# Side-chain choices in a minibinder for an archaeal sulfur carrier

The target is the sulfur carrier subunit of molybdopterin synthase from an unclassified Candidatus Bathyarchaeota archaeon. Its site spans a face of β-strands, the neighboring loops and the C-terminal tail. All structures and outcomes here are computed predictions, with no measurement behind them.

Target sequence: MINVTVKFFTTLREITGTRERTIEIGEETMVEEVLDKLREEYGKAFEEYVYEKDGKQLSSGLQFLVDGRNIFTISGQKTKLSQNSVLAIIPPIEGGFTA

Starting binder, 89 residues: SLEKEIEKFIKFYEKNIQNPAYYKKIFKEMMRLLMKIAKDPELAKKYAEKFIKIFMGLMKYAKSEDIDPEYREMLFLLIMDLFLGLANQ

The predicted pose of the binder on its target:
């Protein structure tokens, strides 16, 4: 078993009720398995925010970082986690300059 | 274009970093652009050093109360991703 910490921001803090969560998971666990566990625990609100409508692809508006690295530069949802890994889920940020 | 947005932001930062009224706007715009360049390796490489310098400047001038701690943490994570991408090149 390994410990992984998931960090939540903004809307995900409202959905989960916490800033972060440490979970105990099996060795060789991938990001997708951690997200599946969270989906089961937090329900439809988490699913609709984190996943595309197909329930399989991750929302393109979010960034998923494992130990500071964007998972899509590694293996996407198949990115493996290690002991004390941190998965940060960063939401879209509103911004821009008006003319 | 994203590159024009980045250049506009850099000029805005340089003009306004001395004025605390603009720290939140600088902070949010930097985060928005960082999330966009994460999907564009060429622009990430081109602008990484400038974004890192701007981040360090913002942390130097802004106090903890000027920027929501949650947004500060998110910015740090996005800058770290950018920095680690440079280290792997």
């Amino acid at each position: 078993m390994i410990n992984v910490t998931v960090k939540f921001f903004t809307t995900l803090r409202e959905i989960t009720g916490t800033r972060e969560r440490t979970i105990e998971i099996g060795e060789e666990t991938m990001v997708e398995e951690v997200l599946d566990k969270l989906r089961e625990e937090y329900g439809k609100a988490f699913e609709e925010y984190v996943y595309e409508k197909d329930g399989k692809q991750l929302s393109s508006g979010l960034q998923f970082l494992v130990d500071g690295r964007n998972i899509f530069t590694i293996s996407g949802q198949k990115t493996k986690l290690s002991q004390n890994s941190v998965l940060a889920i960063i939401p879209p940020i509103e911004g821009g300059f008006t003319a | 274009s994203l590159e024009k947005e980045i250049e506009k932001f850099i000029k805005f930062y340089e003009k306004n970093i001395q004025n605390p009224a603009y720290y939140k706007k600088i902070f949010k715009e930097m985060m928005r652009l960082l999330m966009k360049i994460a999907k564009d390796p060429e622009l990430a490489k081109k602008y990484a050093e400038k974004f890192i310098k701007i981040f360090m400047g913002l942390m130097k001038y802004a106090k903890s109360e000027d920027i929501d701690p949650e947004y500060r943490e998110m910015l740090f994570l996005l800058i770290m991703d950018l920095f680690l991408g440079l280290a792997n090149q």

Binder helix 4 lies across target F9, L65 and I90, while helices 1 and 2 meet the tail around target I93 and F97. Substitutions are always in the binder. Each variant is built on and compared with the reference, the best design so far.

1. K8W and L84T replace a helix 1 lysine touching target F97 and a helix 4 leucine against target G68 and R69. Predicted affinity is about unchanged. W8 finds no steady partner and T84 keeps only R69, suggesting that the lost contacts are dispensable here.

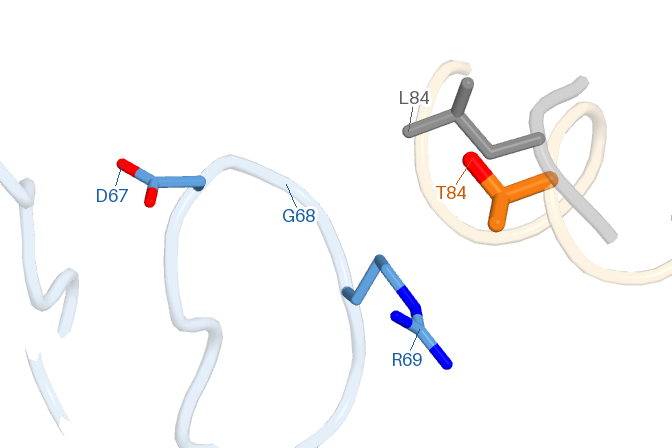
L84T beside target D67, G68 and R69, with the old side chain gray, the new one orange and target residues blue. Only one of the repeated predictions is pictured each time, with dashes for its possible hydrogen bonds; the text counts only contacts that most of the models share.

2. F12E, E73R and D81N come together. F12 rests on target F97, E73 forms salt bridges with target K7 and R13, and D81 touches target L65 and hydrogen-bonds to the N70 backbone. The variant ranks far lower, with no reliable binding geometry. Arginine facing positive charges could be responsible, as could the lost aromatic packing or aspartate.

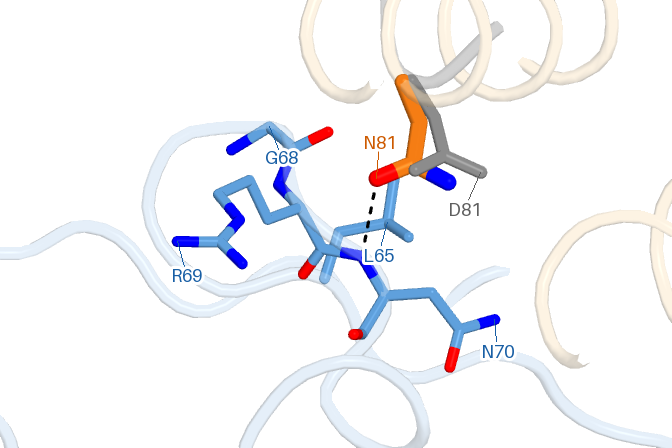
D81N with target L65, G68, R69 and N70.

3. F12M, R32N and L84D alter contacts with target F97, G95 and the G68–R69 loop, respectively. The combination is predicted to be damaging. The complex is too uncertain to show which substitution matters.

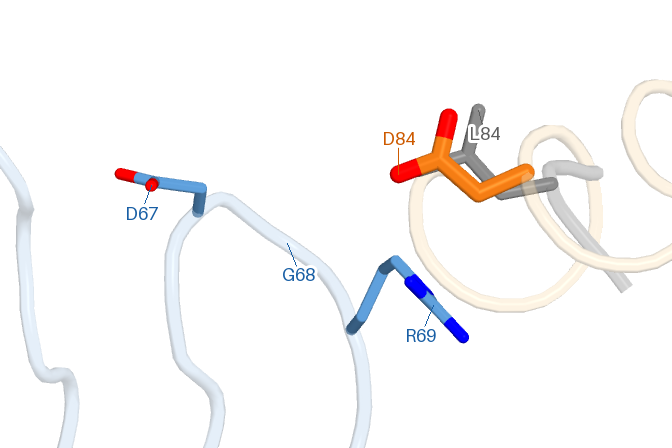
L84D with target D67, G68 and R69.

4. M35Q changes a helix 2 methionine lying against target Q63 and I90 through I93. Predicted affinity is much higher, and this becomes the reference. Q35 hydrogen-bonds to target Q63 and to the backbone at P91 and I93. Its amide probably satisfies polar groups that methionine could only cover.

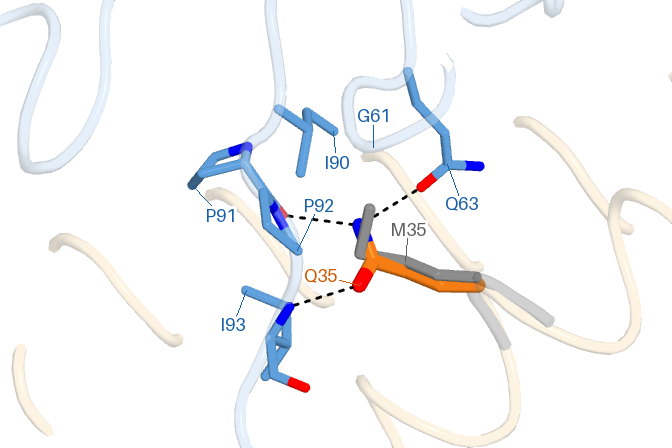
M35Q among target G61, Q63 and I90 through I93.

5. E73N, D81Q and N88I change the partner of target K7 and R13, the aspartate bonded to the target's G68 and N70 backbone, and an asparagine grazing target R69. This variant ranks lower and binds in a different pose. Q81 still bonds to the loop, but N73 and I88 have no steady partners. Losing the salt bridges may contribute.

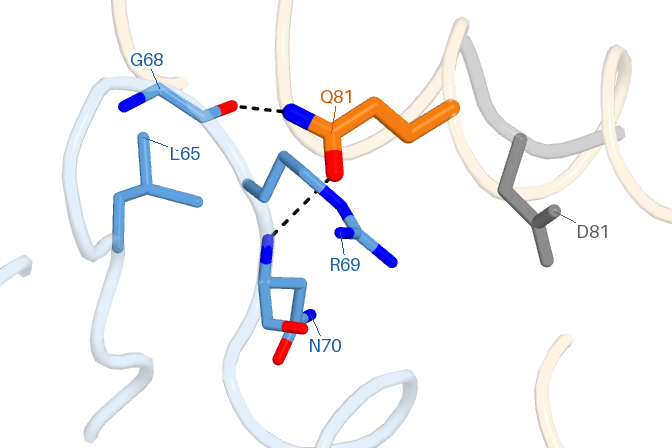
D81Q near target L65, G68, R69 and N70, with the old binder laid onto the new pose.

6. M30F, M31I and L84H involve a residue with no steady target contact, one against target I93, and the leucine on target G68 and R69. The set is predicted to be advantageous and is carried forward. F30 stays off the target, I31 keeps I93, and H84 adds a hydrogen bond to the G68 backbone. The gain cannot be assigned to any one of them.

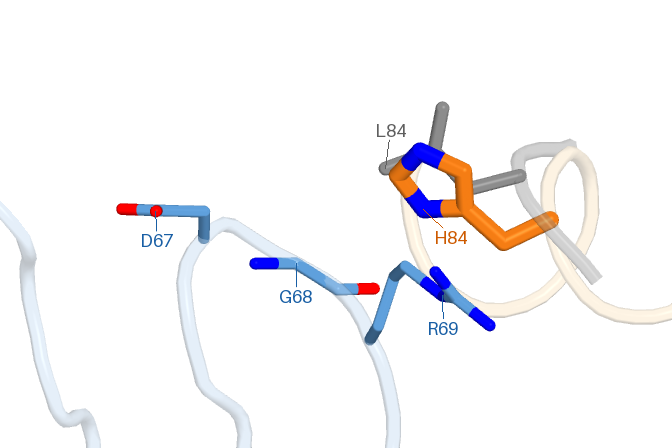
L84H with target D67, G68 and R69.

7. L77V shortens a helix 4 side chain seated on target F9 and I90. Predicted affinity is lower. V77 touches target L65 and I90 but loses F9, so leucine's reach seems to suit this hydrophobic patch.

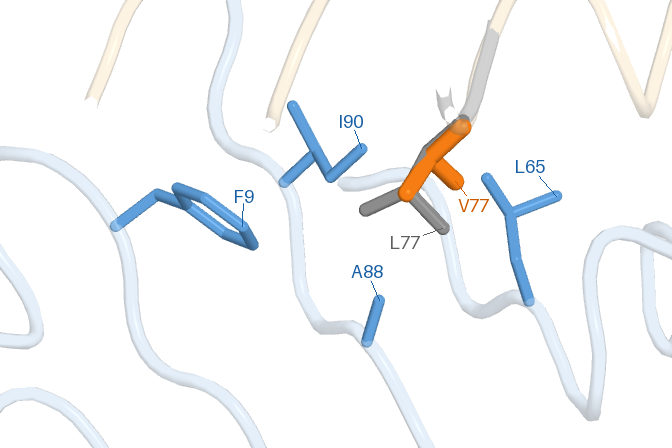
L77V with target F9, L65, A88 and I90.

8. K25L, E29D and H84F replace a lysine brushing target G96, a glutamate bonded to that glycine's backbone, and the histidine bonded to target G68. The result ranks lower. L25 packs against target G96 and F97 and D29 bonds to target T98, while F84 loses the hydrogen bond and binder K28 and R32 leave target G95. The added tail contacts apparently do not offset the other changes.

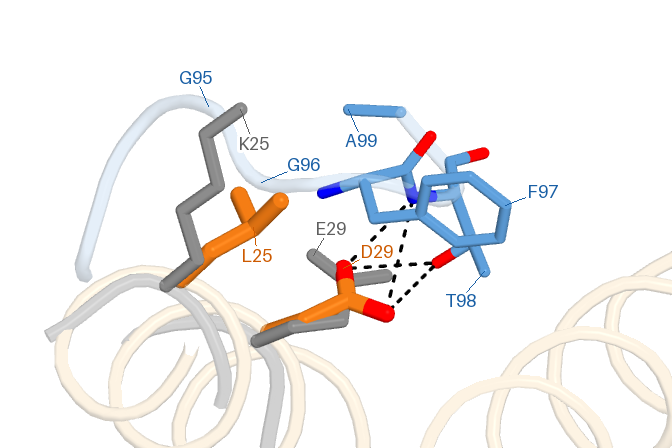
E29D and K25L along target G95 through A99.

9. E29Q, D81H and H84N change residues that hydrogen-bond to the target backbone, at G96 for E29 and in the G68–N70 loop for the other two. Predicted affinity is much lower. N84 keeps its bond, but Q29 and H81 only pack against the target. Neutralizing the acidic residues and losing their bonds is a plausible cause.

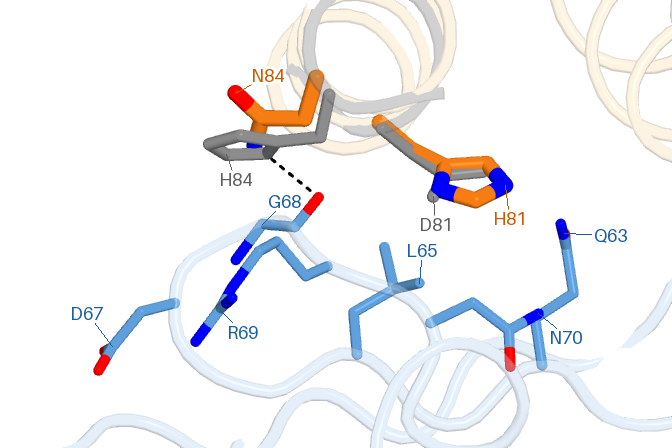
D81H and H84N with target Q63, L65 and D67 through N70.

10. R32L swaps out the helix 2 arginine lying against target G95. On its own, it is predicted to be severely damaging. L32 touches target I93 instead, and binder K8 loses target F97. These modest shifts hardly explain the drop, though arginine's length or charge may matter near the tail.

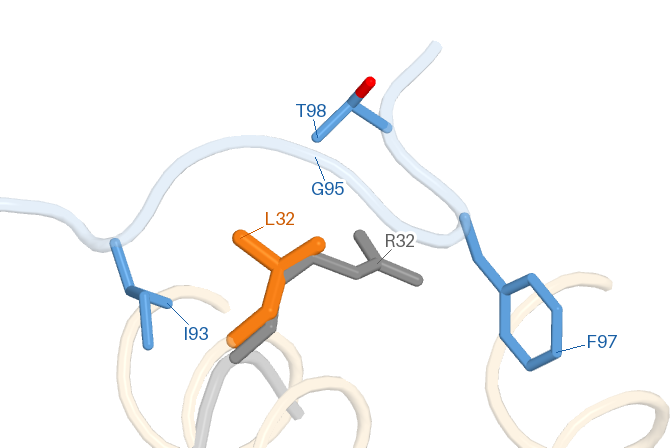
R32L with target I93, G95, F97 and T98.

11. D81S trims the aspartate that sits on target L65 and bonds to the G68 and N70 backbone. The variant ranks lower. S81 only grazes those residues, the pose shifts, and helix 1 loses its hold on target F97. Aspartate probably helps position the whole binder.

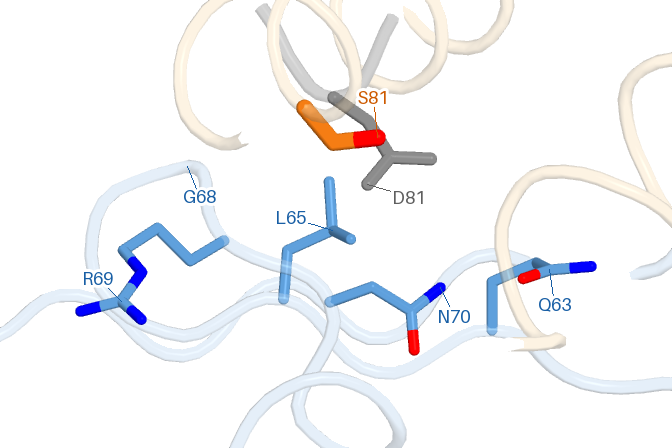
D81S with target Q63, L65, G68, R69 and N70.

12. K8Y and F9R change binder residues on target F97, and K28E reverses a charge beside target I93 and G95. Together they rank far lower, and no dependable pose emerges. Lost aromatic packing or repulsion from nearby target E94 might contribute.

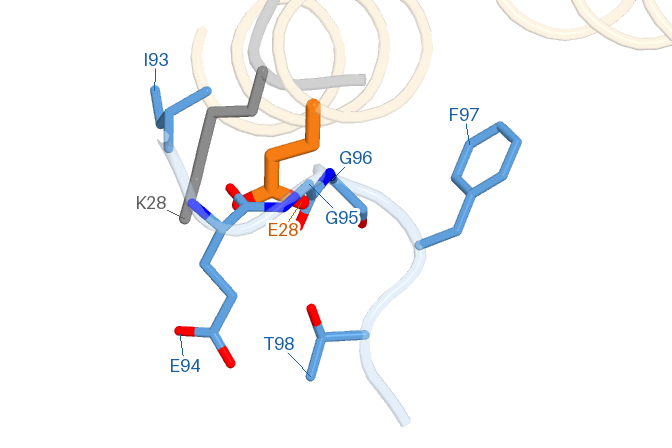
K28E near target I93 through T98, with the variant laid onto the earlier design's pose.

13. K24E and F30M alter residues with no steady target contact, while Q35Y replaces the glutamine bonded to target Q63, P91 and I93. Predicted affinity is lower. Y35 bonds to the backbone of target G61 and L62 but gives up P91 and I93. That exchange is a likely cost, although the other substitutions could act indirectly.

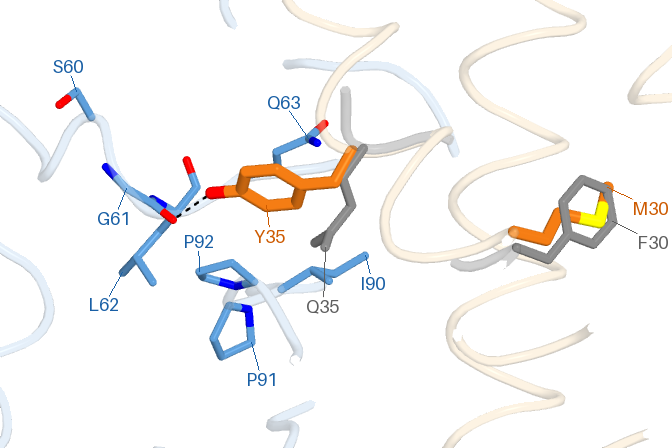
Q35Y and F30M with target S60 through Q63 and I90 through P92.

14. K28I and I54K replace the lysine on target I93 and G95 and a helix 3 isoleucine with no steady target contact. The pair ranks higher and becomes the reference. I28 keeps G95, binder R32 moves from G95 to I93, and binder E29 switches its hydrogen bond to the target's F97 backbone. The tail may fit better this way, but K54, still off the target, could also contribute.

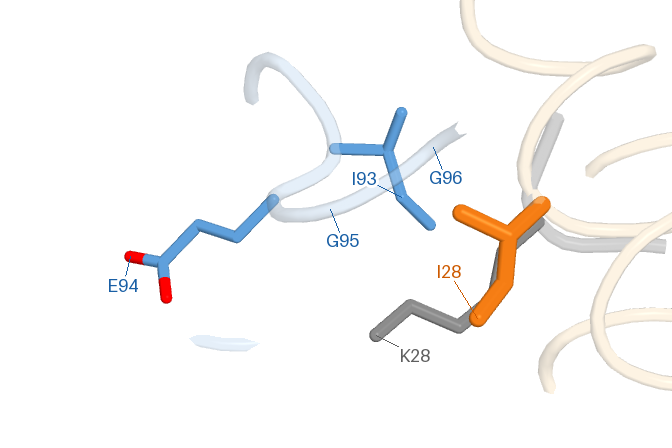
K28I beside target I93 through G96.

15. K8N and M80A shrink side chains touching target F97 and G68, respectively. Predicted affinity is much lower. N8 loses its contact, A80 hardly reaches G68, and binder F9 and I28 lose their grip on the tail. Since variant 1 tolerated losing the position 8 contact, M80A is a suspect, though it is never tested alone.

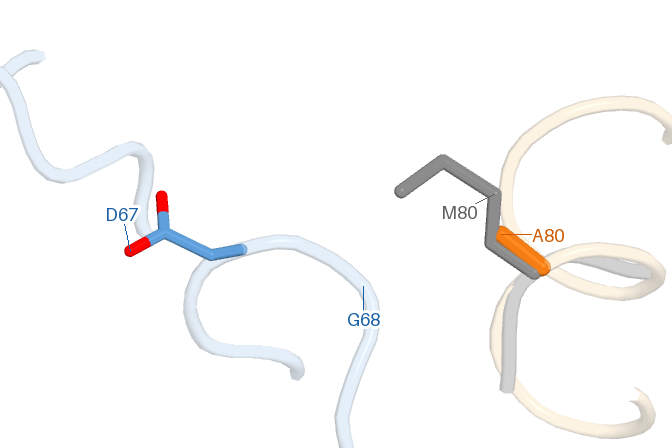
M80A with target D67 and G68.

16. Y71L and E73M change a helix 4 tyrosine against target I93 and the glutamate paired with target K7. The pair is predicted to be highly damaging. L71 only skims I93, and M73 keeps target F9 but cannot form a salt bridge. Either loss could account for the result.

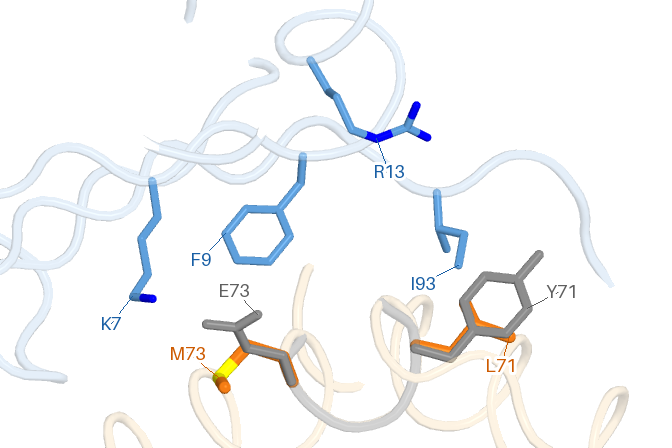
E73M and Y71L with target K7, F9, R13 and I93.

17. H84Y replaces the histidine that packs against target G68 and R69 and bonds to the G68 backbone. It is predicted to be tolerated, ranking about level, and the reference stays. Y84 keeps the packing without the hydrogen bond, which suggests that the bond is optional.

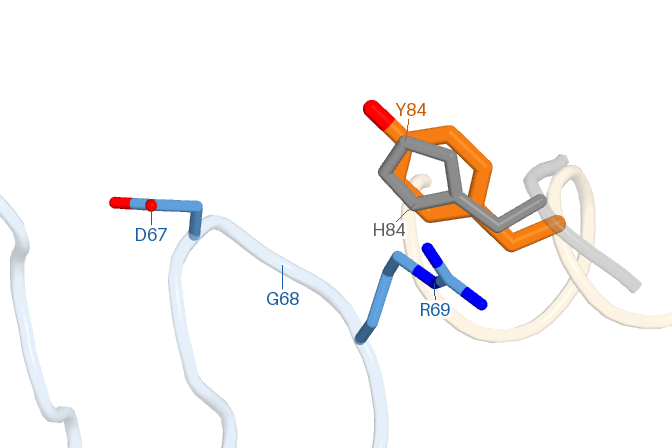
H84Y with target D67, G68 and R69.

The best design is variant 14, which carries K28I, M30F, M31I, M35Q, I54K and L84H. It ranks far above the start, with a confidently predicted interface.

Final sequence: SLEKEIEKFIKFYEKNIQNPAYYKKIFIEFIRLLQKIAKDPELAKKYAEKFIKKFMGLMKYAKSEDIDPEYREMLFLLIMDLFHGLANQ

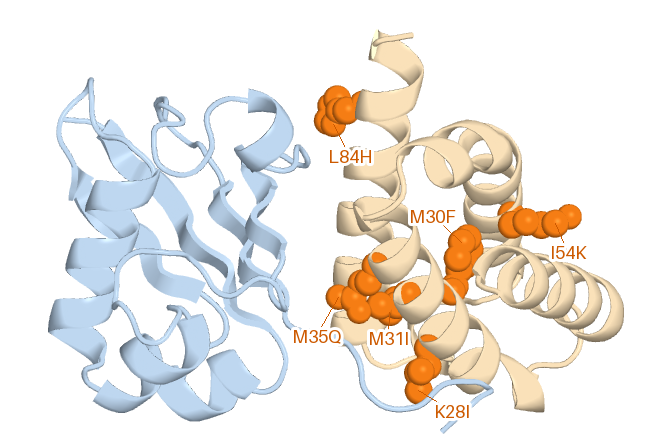
The final complex, with the target pale blue, the binder pale orange and side chains that differ from the start as orange spheres.

For this target, the predictions favor a hydrophobic center with well-placed polar partners around it. Single substitutions give the clearest guidance: glutamine at binder position 35 for target Q63 and the tail backbone, arginine at 32 beside the tail, leucine at 77 on target F9 and I90, and aspartate at 81 against the target's G68–N70 loop. Position 84 accepts histidine or tyrosine.

Less directly, the predictions favor keeping binder E70 and E73 opposite target R13 and K7, binder F9, F12 and E29 around target F97, binder Y71 on target I93, and binder M80 on target G68. They argue against shortening positions 77 and 81, putting leucine at 32 or, more tentatively, removing the negative charge at 73.